The target is an acyltransferase from Megamonas: MYFIKIFIRDFIKELLTNKIINKIPCYFIRKLFYKNVLKINIKKSASIHTGCYIYPSLSRGGDIGENSIINRYCTLDYRGGLNIGKNVNISPEVAIYTAGHMINSPTFESYGKSVTIDDYVWIGSRAMVMPGCKIGKGAVILPGAVVTSDVEEFTVVGGIPAKKIGNRIKNLNYNLNWNPMFV

The starting binder is a nanobody, numbered sequentially along its chain: QVQLQESGGGLVQAGGSLRLSCAASGRWAHYLDRGWFRQAPGKEREFVAAIIWSDGSTKYVDSVKGRFTISRDNSKNTVYLEMNSLKPEDTAVYYCGATRSSFYVTPDPSEYEYWGQGTQVTVSS

Co-folded model of the target and the binder:
Amino acid sequence: MYFIKIFIRDFIKELLTNKIINKIPCYFIRKLFYKNVLKINIKKSASIHTGCYIYPSLSRGGDIGENSIINRYCTLDYRGGLNIGKNVNISPEVAIYTAGHMINSPTFESYGKSVTIDDYVWIGSRAMVMPGCKIGKGAVILPGAVVTSDVEEFTVVGGIPAKKIGNRIKNLNYNLNWNPMFV
Amino acid sequence: QVQLQESGGGLVQAGGSLRLSCAASGRWAHYLDRGWFRQAPGKEREFVAAIIWSDGSTKYVDSVKGRFTISRDNSKNTVYLEMNSLKPEDTAVYYCGATRSSFYVTPDPSEYEYWGQGTQVTVSS
Repeated sequence: MYFIKIFIRDFIKELLTNKIINKIPCYFIRKLFYKNVLKINIKKSASIHTGCYIYPSLSRGGDIGENSIINRYCTLDYRGGLNIGKNVNISPEVAIYTAGHMINSPTFESYGKSVTIDDYVWIGSRAMVMPGCKIGKGAVILPGAVVTSDVEEFTVVGGIPAKKIGNRIKNLNYNLNWNPMFV
Repeated sequence: QVQLQESGGGLVQAGGSLRLSCAASGRWAHYLDRGWFRQAPGKEREFVAAIIWSDGSTKYVDSVKGRFTISRDNSKNTVYLEMNSLKPEDTAVYYCGATRSSFYVTPDPSEYEYWGQGTQVTVSS
């Protein structure tokens, strides 16, 4: 049966990624592993910095759009699907989850639901995004916020659970294009 | 954003076959779970079949098991419903739905975010 072999292989992929690969200072080496082994579609000038914990998907990764920056020590959960747009800034120690367990399941049943983070989103340090959330273009997630539902485009949300507290300007046209060799 | 376009409907004799197509376009559309639903005149939209993006798992309503097959072509962002041994009871407008990827096939139409315009299937006796 292939199930046991697939399970061990995927367990080994997660171990190799999070105990060895994510600590290599040279991004070129980490990027090759993320693209070719984890199948994360990392677009031009996008980066995943050191120390990120990655829950790999069994079948495939997702997109990380042009110029997007995922800072150090984030958690990226691909188990339920994760797509990130262009010019997204994810600050250090952000956690994005796409899998969990059903609160009312008598057998502690697992669930997964994909997260999407659209263009120009800025997620502040130590924020958390729960499974299934769609974060609209240009939204700002304040530091320490816990996002439990969809976030409207060009809004600012904060708190636990995150609530809308303001609006952002709509004419965002910057390029984050920051790609140093050792990040 | 995501747009779904059904095609392949038409008039067919009982016992005949049709293949419906649901082409998807838009950002990240190929990462969505897809389902087929149908609605006969005067009735609620009912589940027919679905396929999950993540592992290709499928689910069918009991009345079509063994007769209908859902499949996908990832290179074309297209999901197919092959309908064989058609019965007059299969007459309906068939809708393609799509929703954010999940672990489980959902037969609940309220969980689907995007819908096509529908394609008419008519099975004559």

The site is a patch of strands and loops with acidic and basic neighborhoods. From the binder's CDR1 loop, Arg27 pairs with the target's Asp118 and Asp119, while Trp28 and Tyr31 hydrogen-bond to its Asp63. CDR2 meets the target's Ser59 and Arg60, and CDR3 reaches its residues 110 to 114, Lys134 and Asp150.

All structures and changes in binding described here come from computer prediction, not experiment. Each step modifies the template, meaning the best design so far, and is compared with it.

## Step 1: positions 100 and 101

What do R100Y and S101T do together in CDR3? They are predicted to be neutral, so the template stays. The binder's Arg100 gives up its salt bridge to the target's Asp150, but the pose shifts, and both new residues make backbone hydrogen bonds with the target's Arg60. The binder's Asp33 also pairs with that arginine, so new contacts may offset the lost ones.

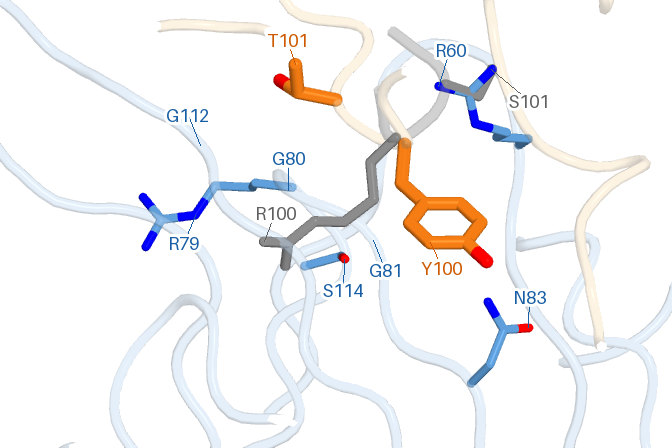
R100Y and S101T near the target's Arg60, Gly112 and Ser114, with the old binder laid onto the new pose, old side chains gray, new ones orange and target residues blue. These views use one predicted model apiece and draw its polar contacts as dashes; only those that persist from model to model count as bonds in the text.

## Step 2: all three loops

How does the binder respond to R27N, S54D, S101E and Y114N? The result is a large predicted loss, with no reliable placement on the target. Asparagine lacks the charge that pairs the binder's Arg27 with the target's Asp118 and Asp119. The other substitutions alter hydrogen-bond partners of the target's Ser59, Ser114 and Lys134, so no single cause can be assigned.

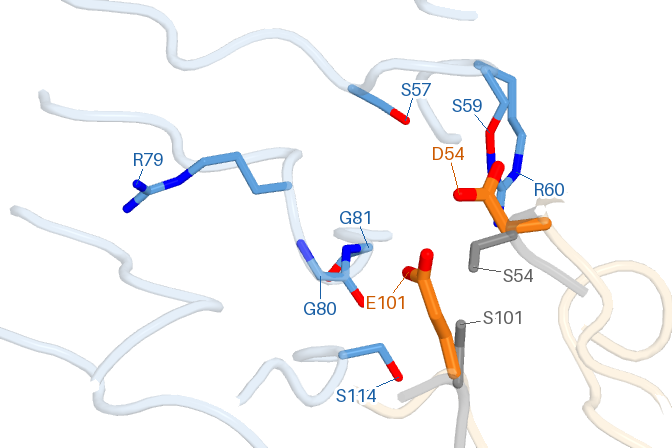
S101E and S54D, laid onto the earlier pose, near the target's Ser59, Arg60 and Ser114.

## Step 3: less polar side chains

What follows from Y31F, S54I, R100Y and Y104L? The modelled interface deteriorates sharply, and the pose becomes uncertain. Phenylalanine lacks the hydroxyl that the binder's Tyr31 can offer the target's Asp63, and the salt bridge at position 100 goes too. Removing several polar groups at once may leave too little to orient the binder.

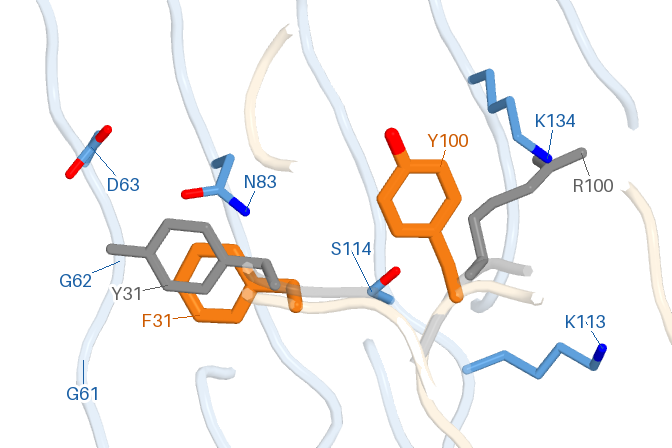
R100Y and Y31F with the target's Asp63, Asn83, Lys113 and Lys134.

## Step 4: two aromatic rings

What happens when Y31N and F103S replace two rings with small polar groups? The modelled interface is about as good as before, and the template stays. The binder's Phe103 lies against the target's Arg79, Ala99 and residues 110 to 112, whereas serine only grazes its Met102. The binder's Asn31 hydrogen-bonds to the target's Asn83, and Arg100 trades Asp150 for the target's Ser114. This rearrangement may compensate for the missing rings.

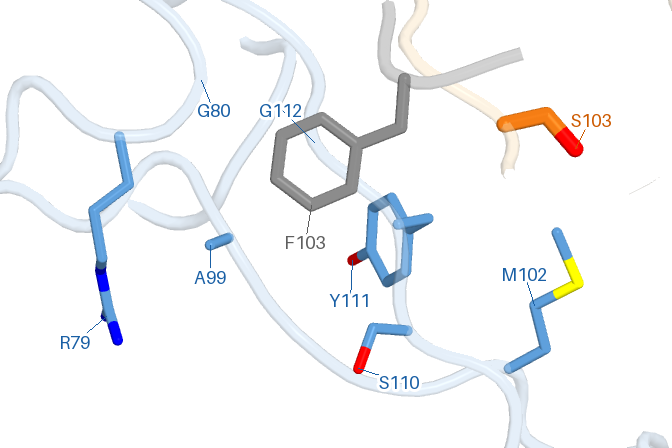
F103S with the target's Arg79, Ala99, Met102 and Tyr111.

## Step 5: CDR1 and CDR3

How do Y31D, R100S, S102M and E113Y fare? This variant is predicted to bind far more weakly and has no dependable pose. The binder's Arg100 and Glu113 can no longer form salt bridges with the target's Asp150 and Lys134, respectively. Its new Asp31 would also face the target's Asp63, a plausible source of repulsion.

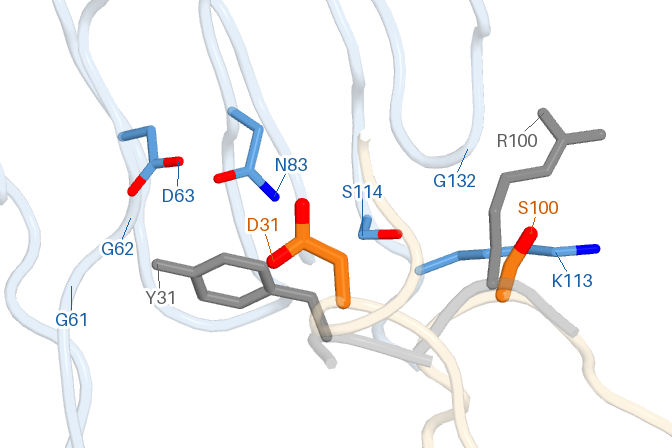
R100S and Y31D, laid onto the earlier pose, near the target's Asp63, Lys113 and Gly132.

## Step 6: both tryptophan contacts

What is the effect of W28F, W53D, S101D and Y104T? They bring a large predicted loss and leave the binder's position unresolved. Its Trp28 covers the target's Asn83, Ile84, Gly85 and Thr116 while hydrogen-bonding to Asp63, a bond phenylalanine's ring cannot make. The binder's Trp53 ring, which rests on the target's Arg60, also disappears, and any of the substitutions could contribute.

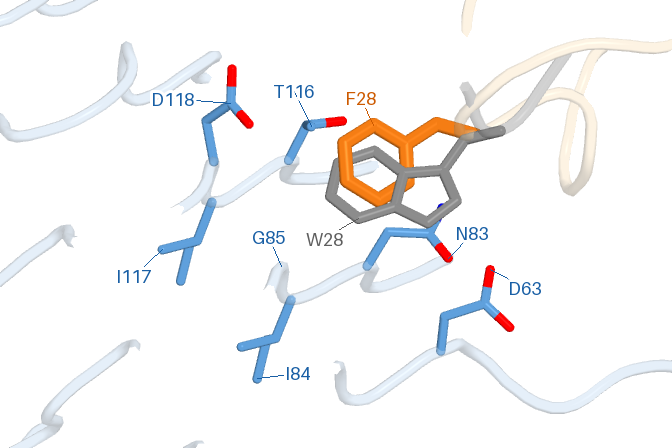
W28F with the target's Asp63, Asn83, Ile84 and Thr116.

## Step 7: position 100 alone

What does R100V do by itself? It is predicted to be deleterious, and no trustworthy pose emerges. The binder's arginine runs along the target's Lys113 and Lys134, hydrogen-bonds to the Gly132 backbone and pairs with Asp150. Short, nonpolar valine can supply neither the reach nor the charge, and presumably lacks the compensation seen with tyrosine in step 1.

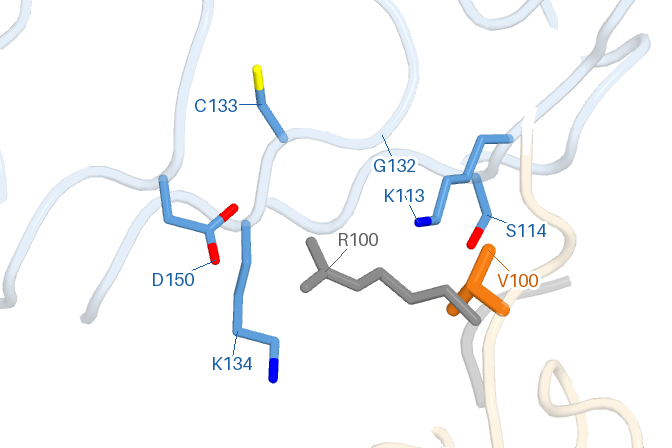
R100V, laid onto the earlier pose, near the target's Lys113, Gly132, Lys134 and Asp150.

## Step 8: the base of CDR3

Does T99A make a difference? The variant is predicted to bind more tightly and becomes the template. Neither threonine nor alanine here holds a lasting contact with the target, and the binder's Ser54 even loses its hydrogen bond to the target's Ser59. The contacts do not explain the gain, though a smaller side chain might help CDR3 settle.

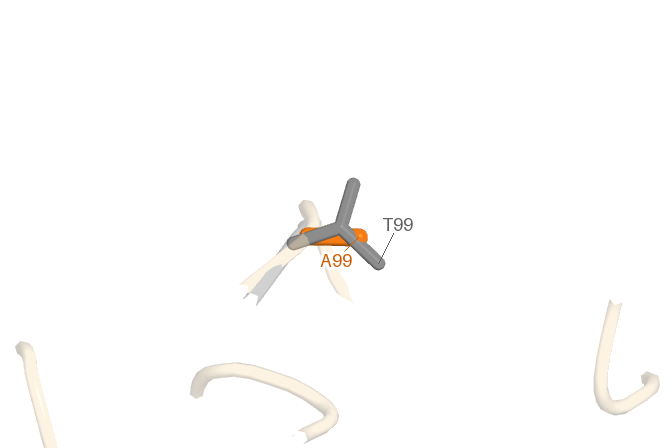
T99A, with no target residue close enough to be drawn.

## Step 9: conservative exchanges

How do R100K and S101A compare with the new template? They give a predicted loss and are dropped. The binder's Lys100 preserves arginine's contacts with the target's Lys113, Gly132 and Asp150, while Ala101 keeps only part of serine's hydrogen bonding to the target's Ser114. Lysine may be a poorer fit than arginine's broad, flat tip, but the two effects cannot be separated.

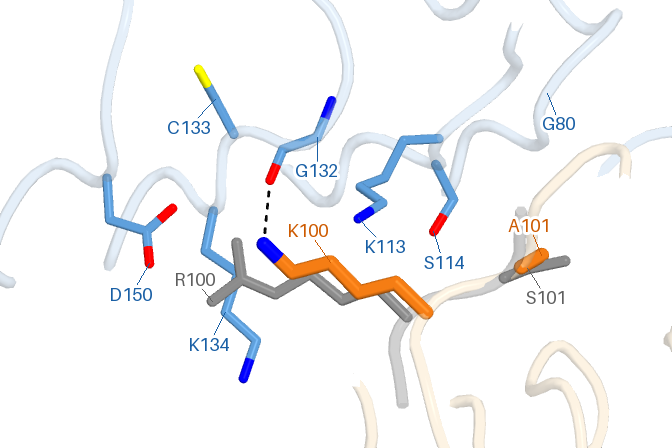
R100K and S101A with the target's Ser114, Gly132 and Asp150.

## Step 10: position 104

What comes of Y104I in CDR3? The modelled interface deteriorates, so the template stays. Both tyrosine and isoleucine merely brush the target's Glu109 and Ser110, which does little to explain the loss. The binder's Arg100 now sits near the target's like-charged Lys134, hinting at an indirect effect on the loop.

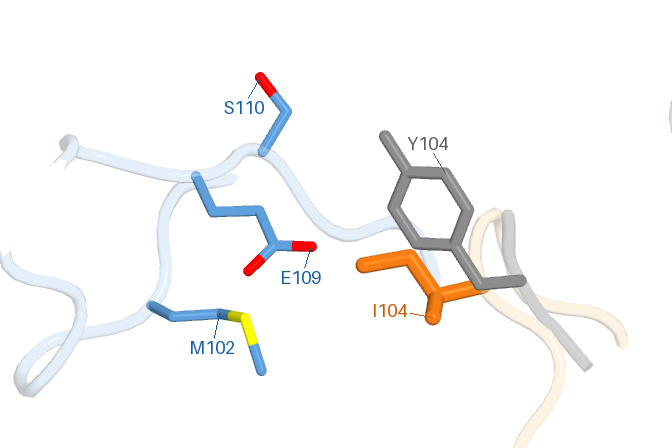
Y104I with the target's Met102, Glu109 and Ser110.

## Step 11: position 30

And H30G, which removes a CDR1 side chain? It is predicted to be neutral and is not kept. The binder's His30 makes no persistent contact, while glycine gains a backbone hydrogen bond with the target's Arg60. An added hydrogen bond need not bring a predicted gain.

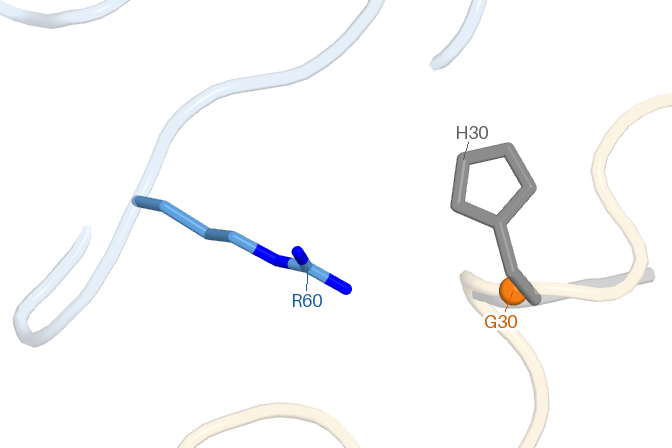
H30G beside the target's Arg60.

## Step 12: position 103

How does F103V alone behave? This binder is predicted to bind more weakly. Valine loses the ring's contacts around the target's Arg79 and Tyr111, along with the backbone hydrogen bond to its Gly112. Serine at this position was tolerated alongside Y31N on the earlier template, so the cost of losing the ring appears to depend on the replacement or its context.

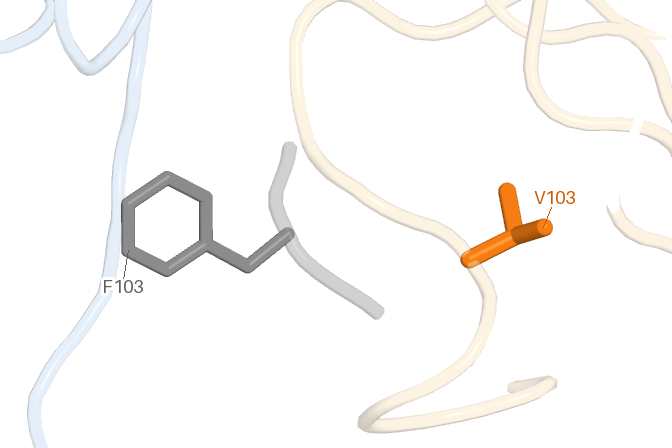
F103V, with the old binder laid onto the new pose and no target residue close enough to be drawn.

## Step 13: two histidines

What do W28H and Y104H do? The pair is predicted to be strongly deleterious, with no convincing pose. Histidine can donate a hydrogen bond, but it is probably too small to bridge the target's Asp63 and the Ile84 and Thr116 surface as the binder's Trp28 does. Position 104 has proved sensitive too, so either substitution may be responsible.

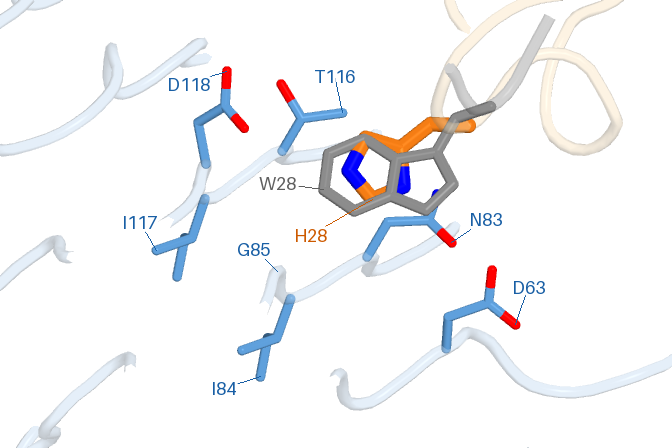
W28H with the target's Asp63, Ile84, Gly85 and Thr116.

## Step 14: charge within CDR1

What if R27G and Y31K move a positive charge along the loop? A large predicted loss follows, and the binder cannot be placed reliably. Glycine forfeits the salt bridges to the target's Asp118 and Asp119. Lysine could in principle pair with the target's Asp63, but it lacks the ring that lies against Gly62 and Asn83.

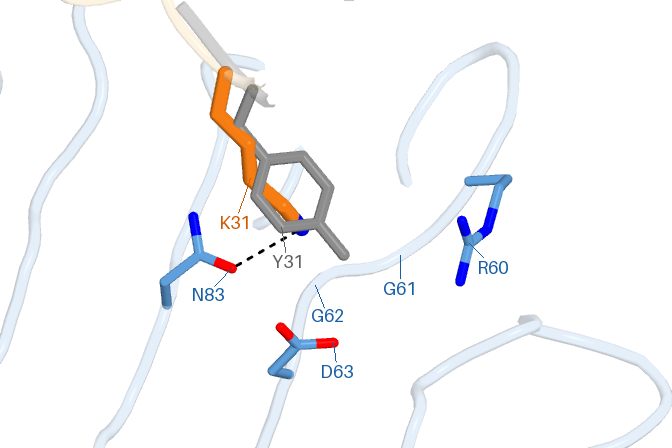
Y31K with the target's Gly62, Asp63 and Asn83.

## Step 15: a mixed set

How does the template take H30Q, I52L, S54G and S101A? The modelled interface improves, and all four are carried forward. The binder's Gly54 makes a backbone hydrogen bond to the target's Ser59, which Ser54 only skims. Its Ala101 retains the backbone bonds to the target's Ser114, suggesting that serine's hydroxyl is dispensable. Binder positions 30 and 52 make no lasting contact, and no one substitution can be credited.

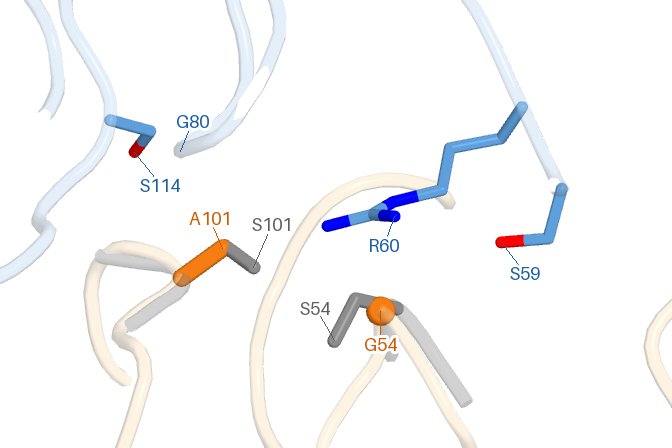
S101A and S54G with the target's Ser59, Arg60 and Ser114.

## Step 16: charge and bulk

What results from R27E, Y31N, R100Y and A101I? The design is predicted to bind much more weakly and loses any well-defined pose. The binder's Glu27 would bring negative charge toward the target's Asp118 and Asp119, while Tyr100 cannot form the salt bridge to its Asp150. Y31N and R100Y each appeared in a neutral pair earlier, but that tolerance does not extend to this combination.

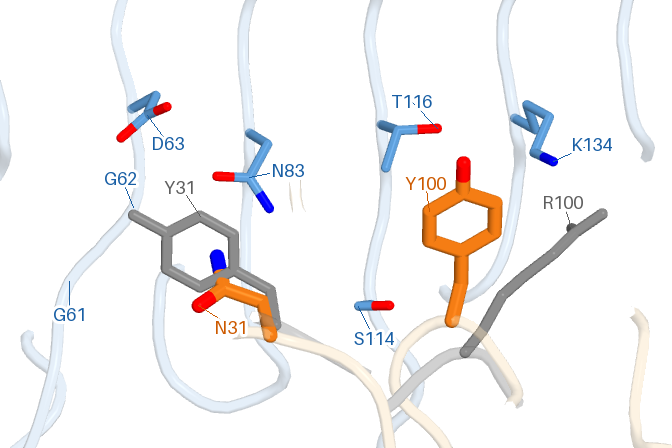
R100Y and Y31N, laid onto the earlier pose, near the target's Asp63, Asn83 and Lys134.

## Step 17: two prolines

What do P107T and P109L change in CDR3? They are predicted to be neutral, and the template stays. Neither position engages the target steadily, before or after. Proline restricts the backbone, but the modelled loop seems to manage without these restraints.

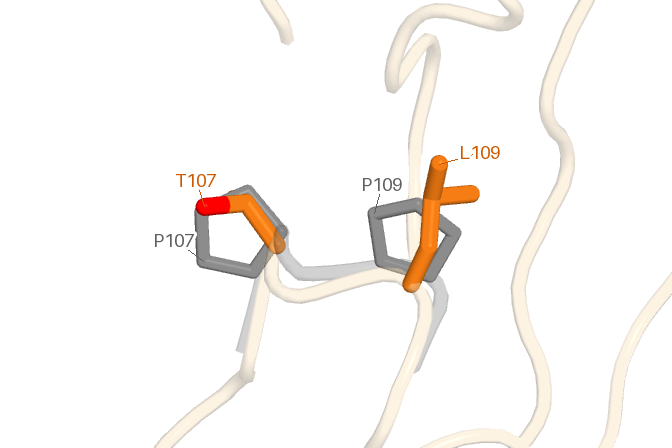
P107T and P109L, with no target residue close enough to be drawn.

## Step 18: positions 57 and 109

What happens when S57R in CDR2 accompanies P109L? The pair yields a predicted gain and is kept. Neither new side chain holds onto the target, but the binder's Trp53 and Ser102 gain backbone hydrogen bonds with the target's Arg60. The effect is probably indirect, and S57R is never tested alone.

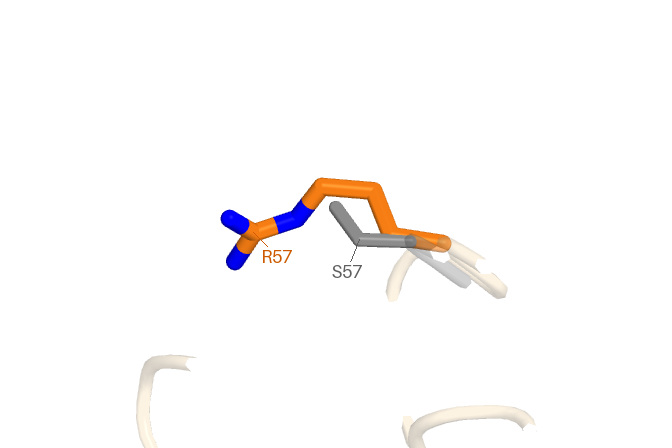
S57R, with no target residue close enough to be drawn.

## What the predictions favor

The best design overall comes from step 18. It carries H30Q, I52L, S54G, S57R, T99A, S101A and P109L, has a confidently modelled interface, and is predicted to bind far more tightly than the start.

Its sequence is: QVQLQESGGGLVQAGGSLRLSCAASGRWAQYLDRGWFRQAPGKEREFVAAILWGDGRTKYVDSVKGRFTISRDNSKNTVYLEMNSLKPEDTAVYYCGAARASFYVTPDLSEYEYWGQGTQVTVSS

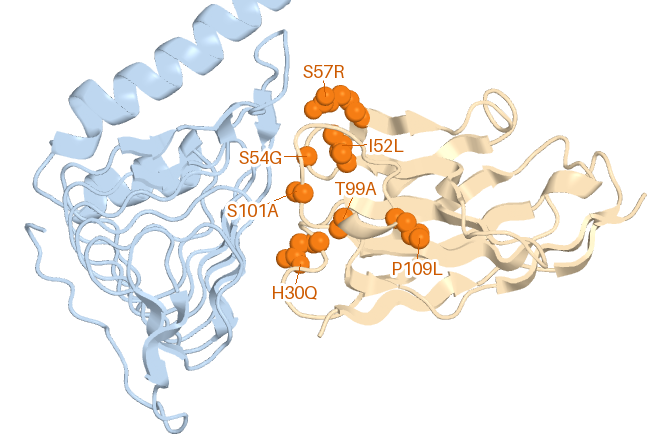
The final complex, with the target pale blue, the binder pale orange and side chains that differ from the start as orange spheres.

In CDR1, the predictions favor a positive Arg27 for the target's Asp118 and Asp119, and hydrogen-bonding rings, Trp28 and Tyr31, around its Asp63 and Asn83. In CDR2, Trp53 covers the target's Arg60. In CDR3, the long, positive Arg100 reaches the target's Asp150, a small residue at 101 bonds through its backbone to Ser114, and Phe103 lies against the surface around Arg79 and Tyr111. The binder's Glu111 pairs with the target's Lys113, and Tyr104 is worth keeping despite its light contact.

The predictions discourage valine at binder position 100 or 103, isoleucine at 104, and combinations that remove Arg27 or Trp28 or place acids near the target's aspartates, although these combinations are only tested as groups. The predicted gains come from keeping the main contact side chains and adjusting the residues around them.